# Mutational analysis of a nanobody designed against an HTH cro/C1-type protein

The target is a helix-turn-helix (HTH) cro/C1-type domain-containing protein from the archaeal order Methanosarcinales, and the sequence used may be only one domain of it. The site is a largely helical surface in the C-terminal half of the chain, bordered by loops. The binder is a nanobody of 119 residues.

Target sequence: MKPTCEIMVQKVLPAIRAELARSMMTDHGCTQQQVADILGLSRAAVSQYVSAKRGAEVGFSEDTIEEIKRFATQLVNNSSDKVLTEGMCNVCKFVQRSGWLYKNVPGAEYCILCKSDEED

Starting nanobody: QVQLVESGGGLVQAGGSLRLSCTASGRTSSILIMAWFRQAPGKEREFLATVILRSDKTYYMDSVKGRFTISRDKGKNTVYLQMDSLKPEDTAVYYCTALLYGPPLYDYWGQGTQVTVSS

Numbering runs sequentially along each chain and follows no antibody scheme. All structures and binding outcomes here are a model's predictions, and none is an experimental measurement. Each round mutates the parent sequence, meaning the best design so far, and is judged against it.

## Round 1: I33→S and T97→E

Binder I33, in CDR1, rests against target F94, R97 and S98, while binder T97, in CDR3, hydrogen-bonds to target R97. Replacing both is predicted to be damaging, and the parent sequence stays. The model cannot place the variant reliably. Lost hydrophobic contact or a partly buried glutamate could be responsible.

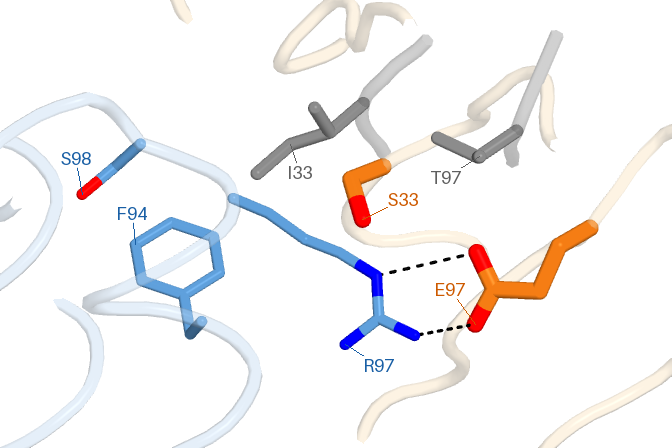
I33→S and T97→E beside target F94, R97 and S98, with old side chains in gray, new ones in orange and target residues in blue. Each close-up shows one of several predicted models, with close polar atoms joined by dashes; the text goes by what most predictions agree on, which may be fewer bonds.

## Round 2: P104→A and D107→S

In CDR3, P104 grazes target N90, and D107 forms a salt bridge with target R97 and a hydrogen bond with target Y110. By the model, the double mutant is less likely to bind, so it is dropped. No dependable pose emerges. Alanine may loosen the loop, and serine may be too short to cover the arginine.

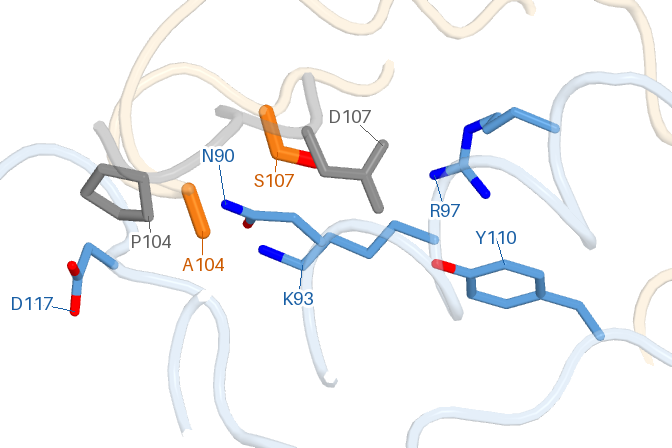
P104→A and D107→S laid onto the parent's pose, near target N90, R97 and Y110.

## Round 3: I52→E, R54→G, L105→F and Y106→F

In CDR2, I52 contacts target D63 and S98, and R54 pairs with target E67. In CDR3, the L105 backbone hydrogen-bonds to target N90 and K93, whereas Y106 has no consistent partner. The set is predicted to be damaging and is discarded. Its pose is uncertain, but adding a negative charge and removing a positive one beside an acidic helix is a plausible cause.

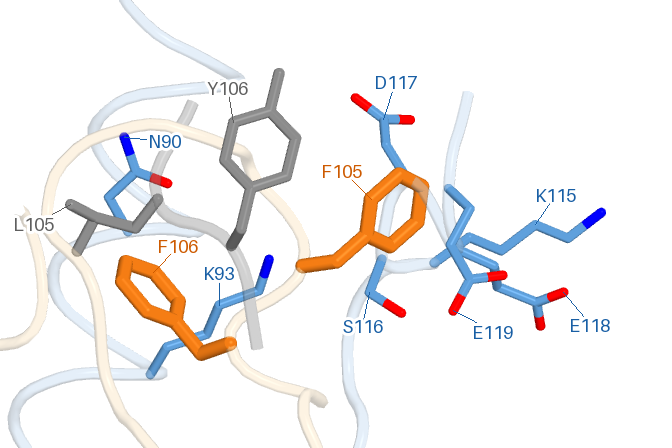
L105→F and Y106→F laid onto the parent's pose, near target N90, K93 and K115 to E119.

## Round 4: Y106→K

Binder Y106, which makes no lasting contact with the target, now changes alone. Lysine is predicted to be advantageous and enters the parent sequence. It forms a salt bridge with target D120, suggesting that a long, positive side chain can exploit the target's acidic tail.

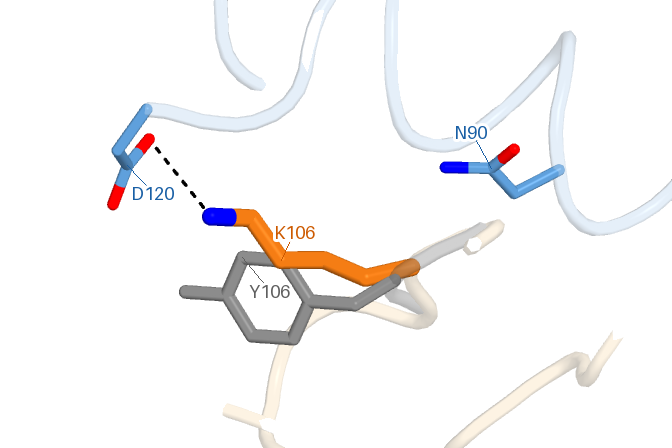
Y106→K near target N90 and D120, with the old binder laid onto the new pose.

## Round 5: L32→Y and Y59→K

L32 of CDR1 lies against target E67 and F94, and Y59 of CDR2 covers target S98, G99 and K103. The model finds this variant much less likely to bind, and it is rejected. With no trustworthy pose, the explanation is tentative: tyrosine may crowd position 32, and lysine may repel target K103.

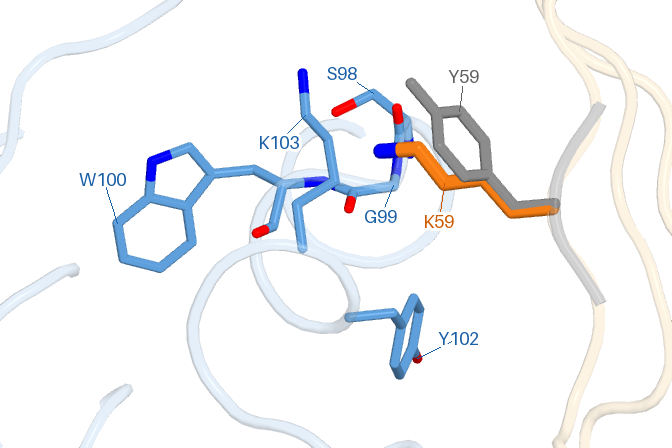
Y59→K laid onto the parent's pose, near target S98, G99, Y102 and K103.

## Round 6: Y101→R and P104→M

Within CDR3, Y101 leans on target R70 and P104 only brushes target Q74. Together the mutations are predicted to be advantageous, and both are carried forward. Binder R101 forms a salt bridge with target E67 and still lies along target R70, despite their like charges. Binder M104 reaches target E86 and N90, and the neighbouring backbone gains hydrogen bonds to target N90 and K93. The loop appears better seated, although neither mutation can be credited alone.

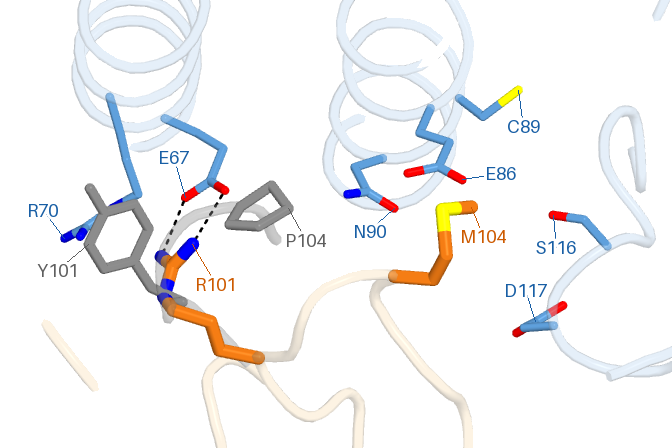
Y101→R and P104→M with target E67, R70, E86 and N90.

## Round 7: I33→S, T50→V, I52→L and P103→D

Binder I33 covers target F94, R97 and S98, and in CDR2, T50 hydrogen-bonds to the backbone of target R97. Binder I52 contacts target D63 and S98, while the P103 backbone bonds to target N90. The combination is predicted to be severely damaging and is not kept. L52 preserves its contacts, but S33 and V50 hardly reach the target and D103 disengages. These losses probably add up.

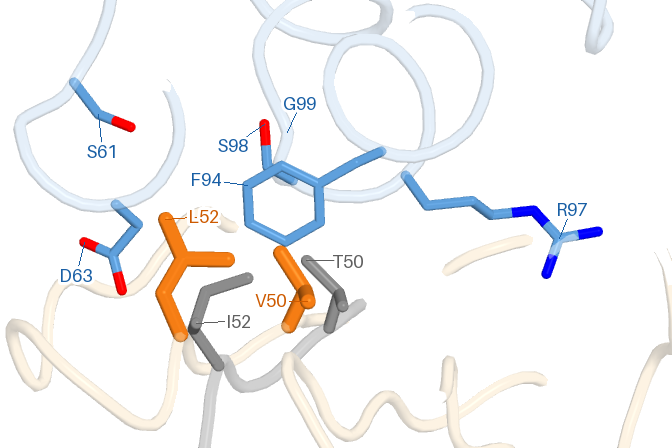
I52→L and T50→V with target D63, F94, R97, S98 and G99.

## Round 8: S55→K

S55, in CDR2, hydrogen-bonds to target D63. The lysine variant is less likely to bind, by the model, so serine remains. K55 does form salt bridges with target D63 and E66, but binder I52 loses target S98 and binder M61 loses target Y102. Exposed charge pairs may not repay disturbed packing elsewhere.

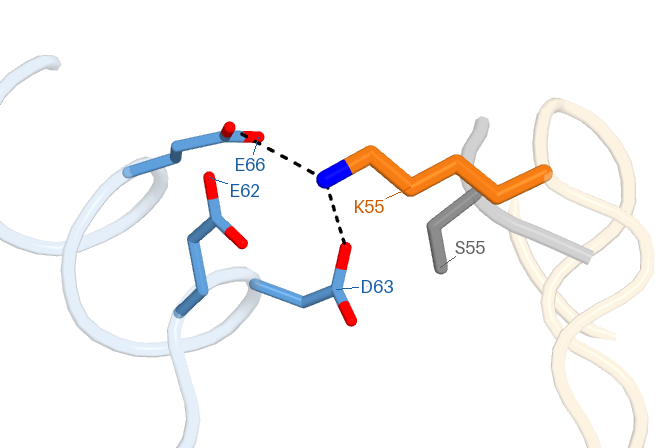
S55→K with target E62, D63 and E66.

## Round 9: I33→V and R101→F

Binder I33 sits over target F94, R97 and S98, and binder R101 pairs with target E67. A strongly damaging effect is predicted, which leaves the parent sequence unchanged. V33 no longer reaches target S98, F101 finds no stable partner, and binder R54 loses its salt bridges to target D63 and E66. Weaker attraction to the acidic helix probably contributes.

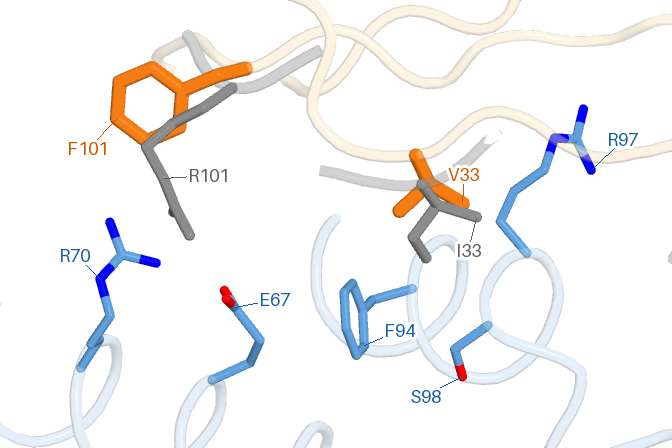
I33→V and R101→F with target E67, R70, F94, R97 and S98.

## Round 10: I33→S

This round isolates the replacement of binder I33, the residue covering target F94, R97 and S98. Serine is predicted to be damaging and is set aside. It retains only a glancing contact with target R97. The patch seems to need a full-sized hydrophobic side chain, consistent with rounds 1, 7 and 9.

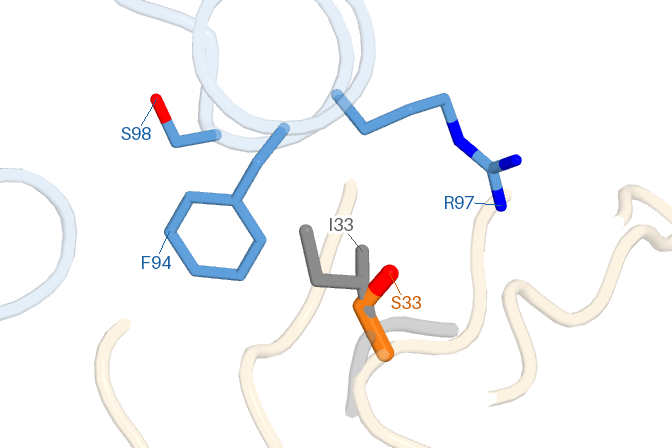
I33→S with target F94, R97 and S98.

## Round 11: L32→V and D107→Y

Binder L32 contacts target F94, while binder D107 pairs with target R97 and lies near the like-charged target D117. By the model, the variant is less likely to bind, and neither mutation is retained. V32 scarcely reaches target F94, and Y107 rests on target R97 without a salt bridge. Binder L99 and P103 lose target K93 and N90 respectively, suggesting that CDR3 is displaced.

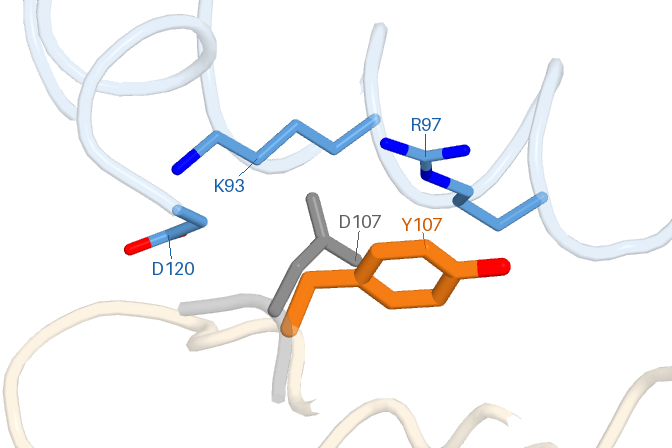
D107→Y with target K93, R97 and D120.

## Round 12: Y59→L

Binder Y59 at this stage lies against target G99. Leucine is predicted to be tolerated, with no clear gain, so the parent sequence keeps tyrosine. L59 contacts target G99 and K103, and binder D62 gains a salt bridge to that lysine. An aromatic ring appears dispensable if the side chain remains hydrophobic.

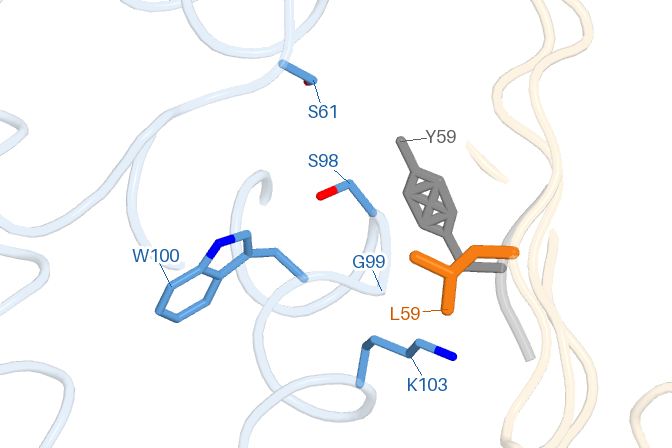
Y59→L with target S98, G99 and K103.

## Round 13: R54→K and D107→W

Binder R54 forms salt bridges with target D63 and E66 and hydrogen-bonds to the D63 backbone, while binder D107 pairs with target R97. The mutant is far less likely to bind, by the model, and is abandoned. K54 holds only target E66, and W107 lies on target R97 while binder L99 and L105 lose contacts. Lysine's narrower hydrogen bonding and tryptophan's bulk may both matter.

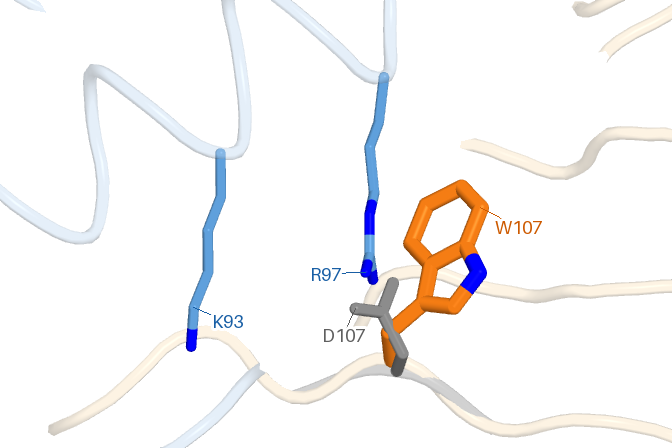
D107→W with target K93 and R97.

## Round 14: K57→S and L105→M

K57 of CDR2 only skims target E62 and D63. Binder L105 contacts target N90 and F94, with backbone hydrogen bonds to target N90 and K93. The pair is predicted to be advantageous and joins the parent sequence. S57 hydrogen-bonds to target D63, and M105 keeps the backbone bonds but leaves target F94. A short, well-placed hydroxyl may serve better than a mobile lysine, though its effect is not isolated.

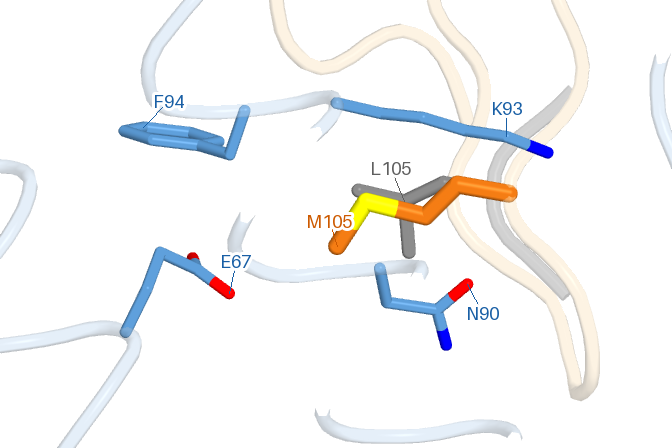
L105→M with target E67, N90, K93 and F94.

## Round 15: M34→T, Y59→F, M104→T and D107→Q

M34 of CDR1 has no regular target contact, and binder Y59 meets target G99. Binder M104 contacts target E86, C89 and S116, while binder D107 bonds to target R97 and Y110. The model rates this variant more likely to bind, making it the new parent sequence.

F59 spreads across target G99, Y102 and K103, and Q107 lies against target R97 and D120. T34 stays away from the target, and T104 touches it only lightly. Broader packing at position 59 and one less negative charge near the acidic tail could explain the gain, but the contributions cannot be separated. The salt bridge at 107 is evidently not essential.

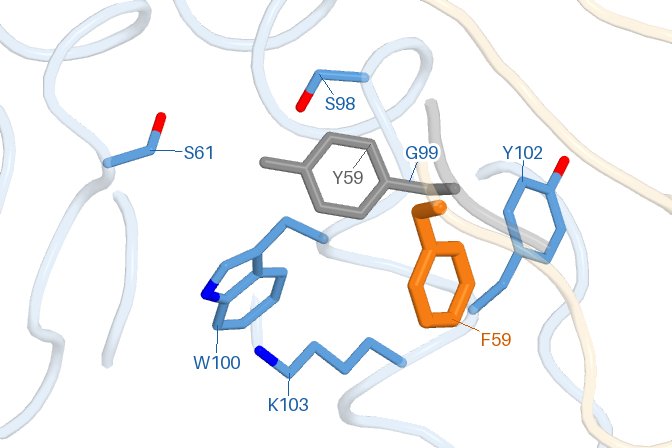
Y59→F with target G99, Y102 and K103.

## Round 16: L32→F

Binder L32 rests against target F94. Phenylalanine is predicted to be highly damaging, and leucine is retained. F32 still contacts target F94, but binder L99 no longer does. The larger ring may push its neighbour off this shared residue, a size limit that would also fit tyrosine in round 5.

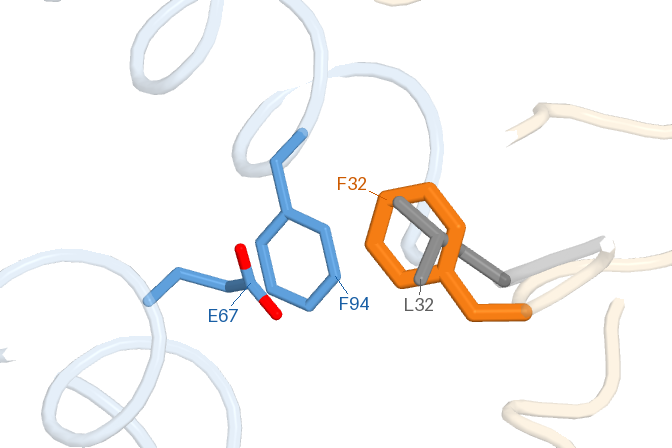
L32→F with target E67 and F94.

## Round 17: T50→N and L99→Y

Binder T50 touches target S98, and L99 of CDR3 covers target F94 and R97. Binding becomes much less likely, by the model, and the parent sequence stands. N50 hydrogen-bonds to the backbone of target R97 and S98, and Y99 bonds to target R97. However, Y99 leaves target F94, and binder P103 and M105 lose their backbone bonds to target N90. The new polar contacts seem to come at the cost of seating CDR3.

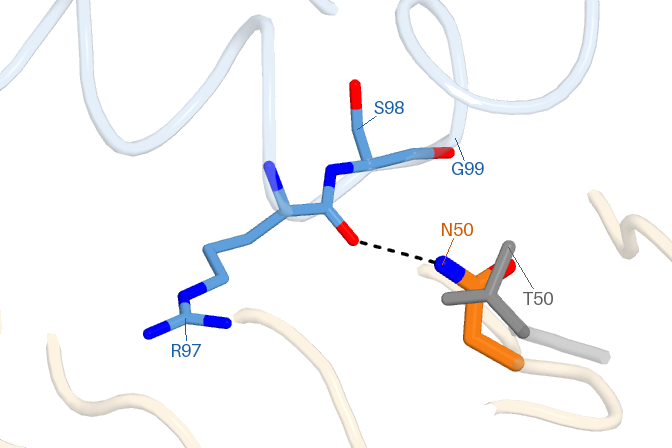
T50→N with target R97, S98 and G99.

## Round 18: R54→S, S57→R, F59→Y and T104→I

Binder R54 and S57 now only graze target E66 and D63 respectively. Binder F59 covers target G99, Y102 and K103, and binder T104 brushes target N90, K93 and S116. These mutations are predicted to be damaging and go no further. R57 forms salt bridges with target E62 and D63, S54 skims target D63, and I104 reaches target E86. Y59 shifts off target G99 and Y102, so added salt bridges may again fail to offset lost packing.

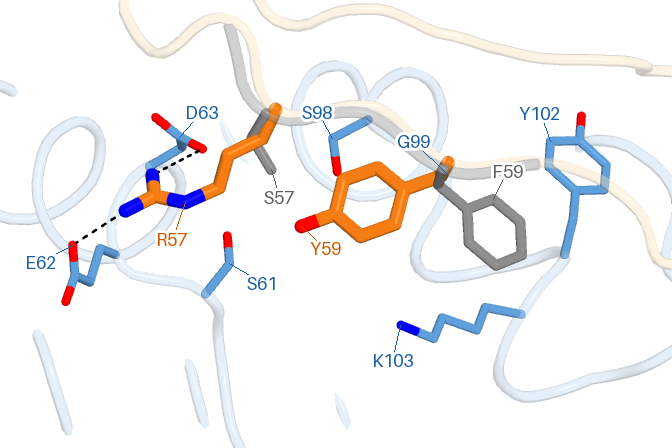
F59→Y and S57→R with target E62, D63, S98, G99, Y102 and K103.

## Round 19: T104→N

Binder T104 makes only faint contact with target N90, K93 and S116. Asparagine is predicted to be tolerated, without an improvement that would replace the parent sequence. N104 settles against target S116, suggesting that this peripheral position accepts either small polar residue.

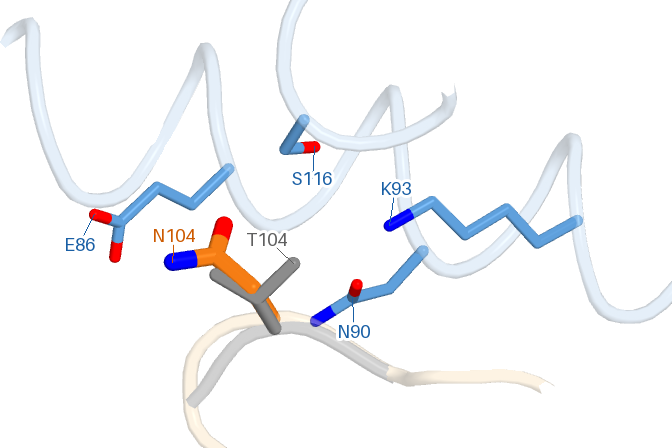
T104→N with target E86, N90, K93 and S116.

## The final design and what the target favors

The best design is that of round 15. Relative to the start, it carries M34→T, K57→S, Y59→F, Y101→R, P104→T, L105→M, Y106→K and D107→Q. By the model, it is far more likely to bind than the starting nanobody, and its interface is predicted with confidence.

Final nanobody: QVQLVESGGGLVQAGGSLRLSCTASGRTSSILITAWFRQAPGKEREFLATVILRSDSTFYMDSVKGRFTISRDKGKNTVYLQMDSLKPEDTAVYYCTALLRGPTMKQYWGQGTQVTVSS

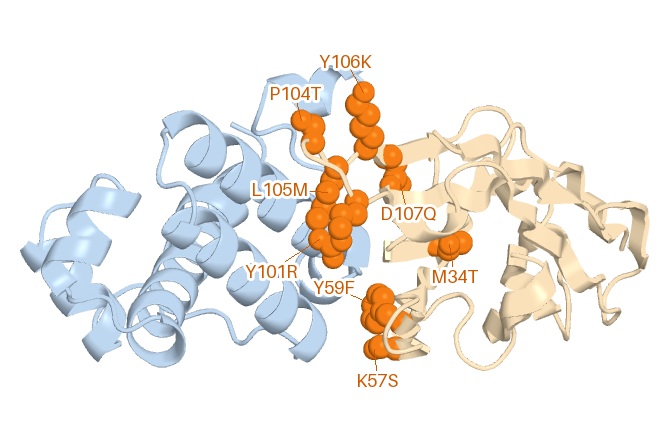
The final complex, with the target in pale blue, the binder in pale orange and side chains that differ from the start as orange spheres.

The predictions favor a closely fitted aliphatic cover for target F94, R97 and S98, supplied by binder L32, I33, I52 and L99, with T50 alongside. Shrinking I33 or enlarging L32 is each predicted to be damaging on its own. Target G99, Y102 and K103 suit a hydrophobic residue at binder position 59, supported by framework F37, F47 and M61 around target Y102.

At the edges, the favored design places binder S55 against target D63 and binder R101 against target E67, and keeps the backbone of binder P103 and M105 bonded to the target's N90 and K93 region. Lysine at binder position 106 is favored, although its salt bridge does not persist in the final model. Position 107 accepts glutamine, whereas every variant with an aromatic residue there fares worse, always alongside another mutation. Above all, the predictions advise against adding salt bridges or hydrogen bonds at the expense of central packing or the CDR3 backbone contacts.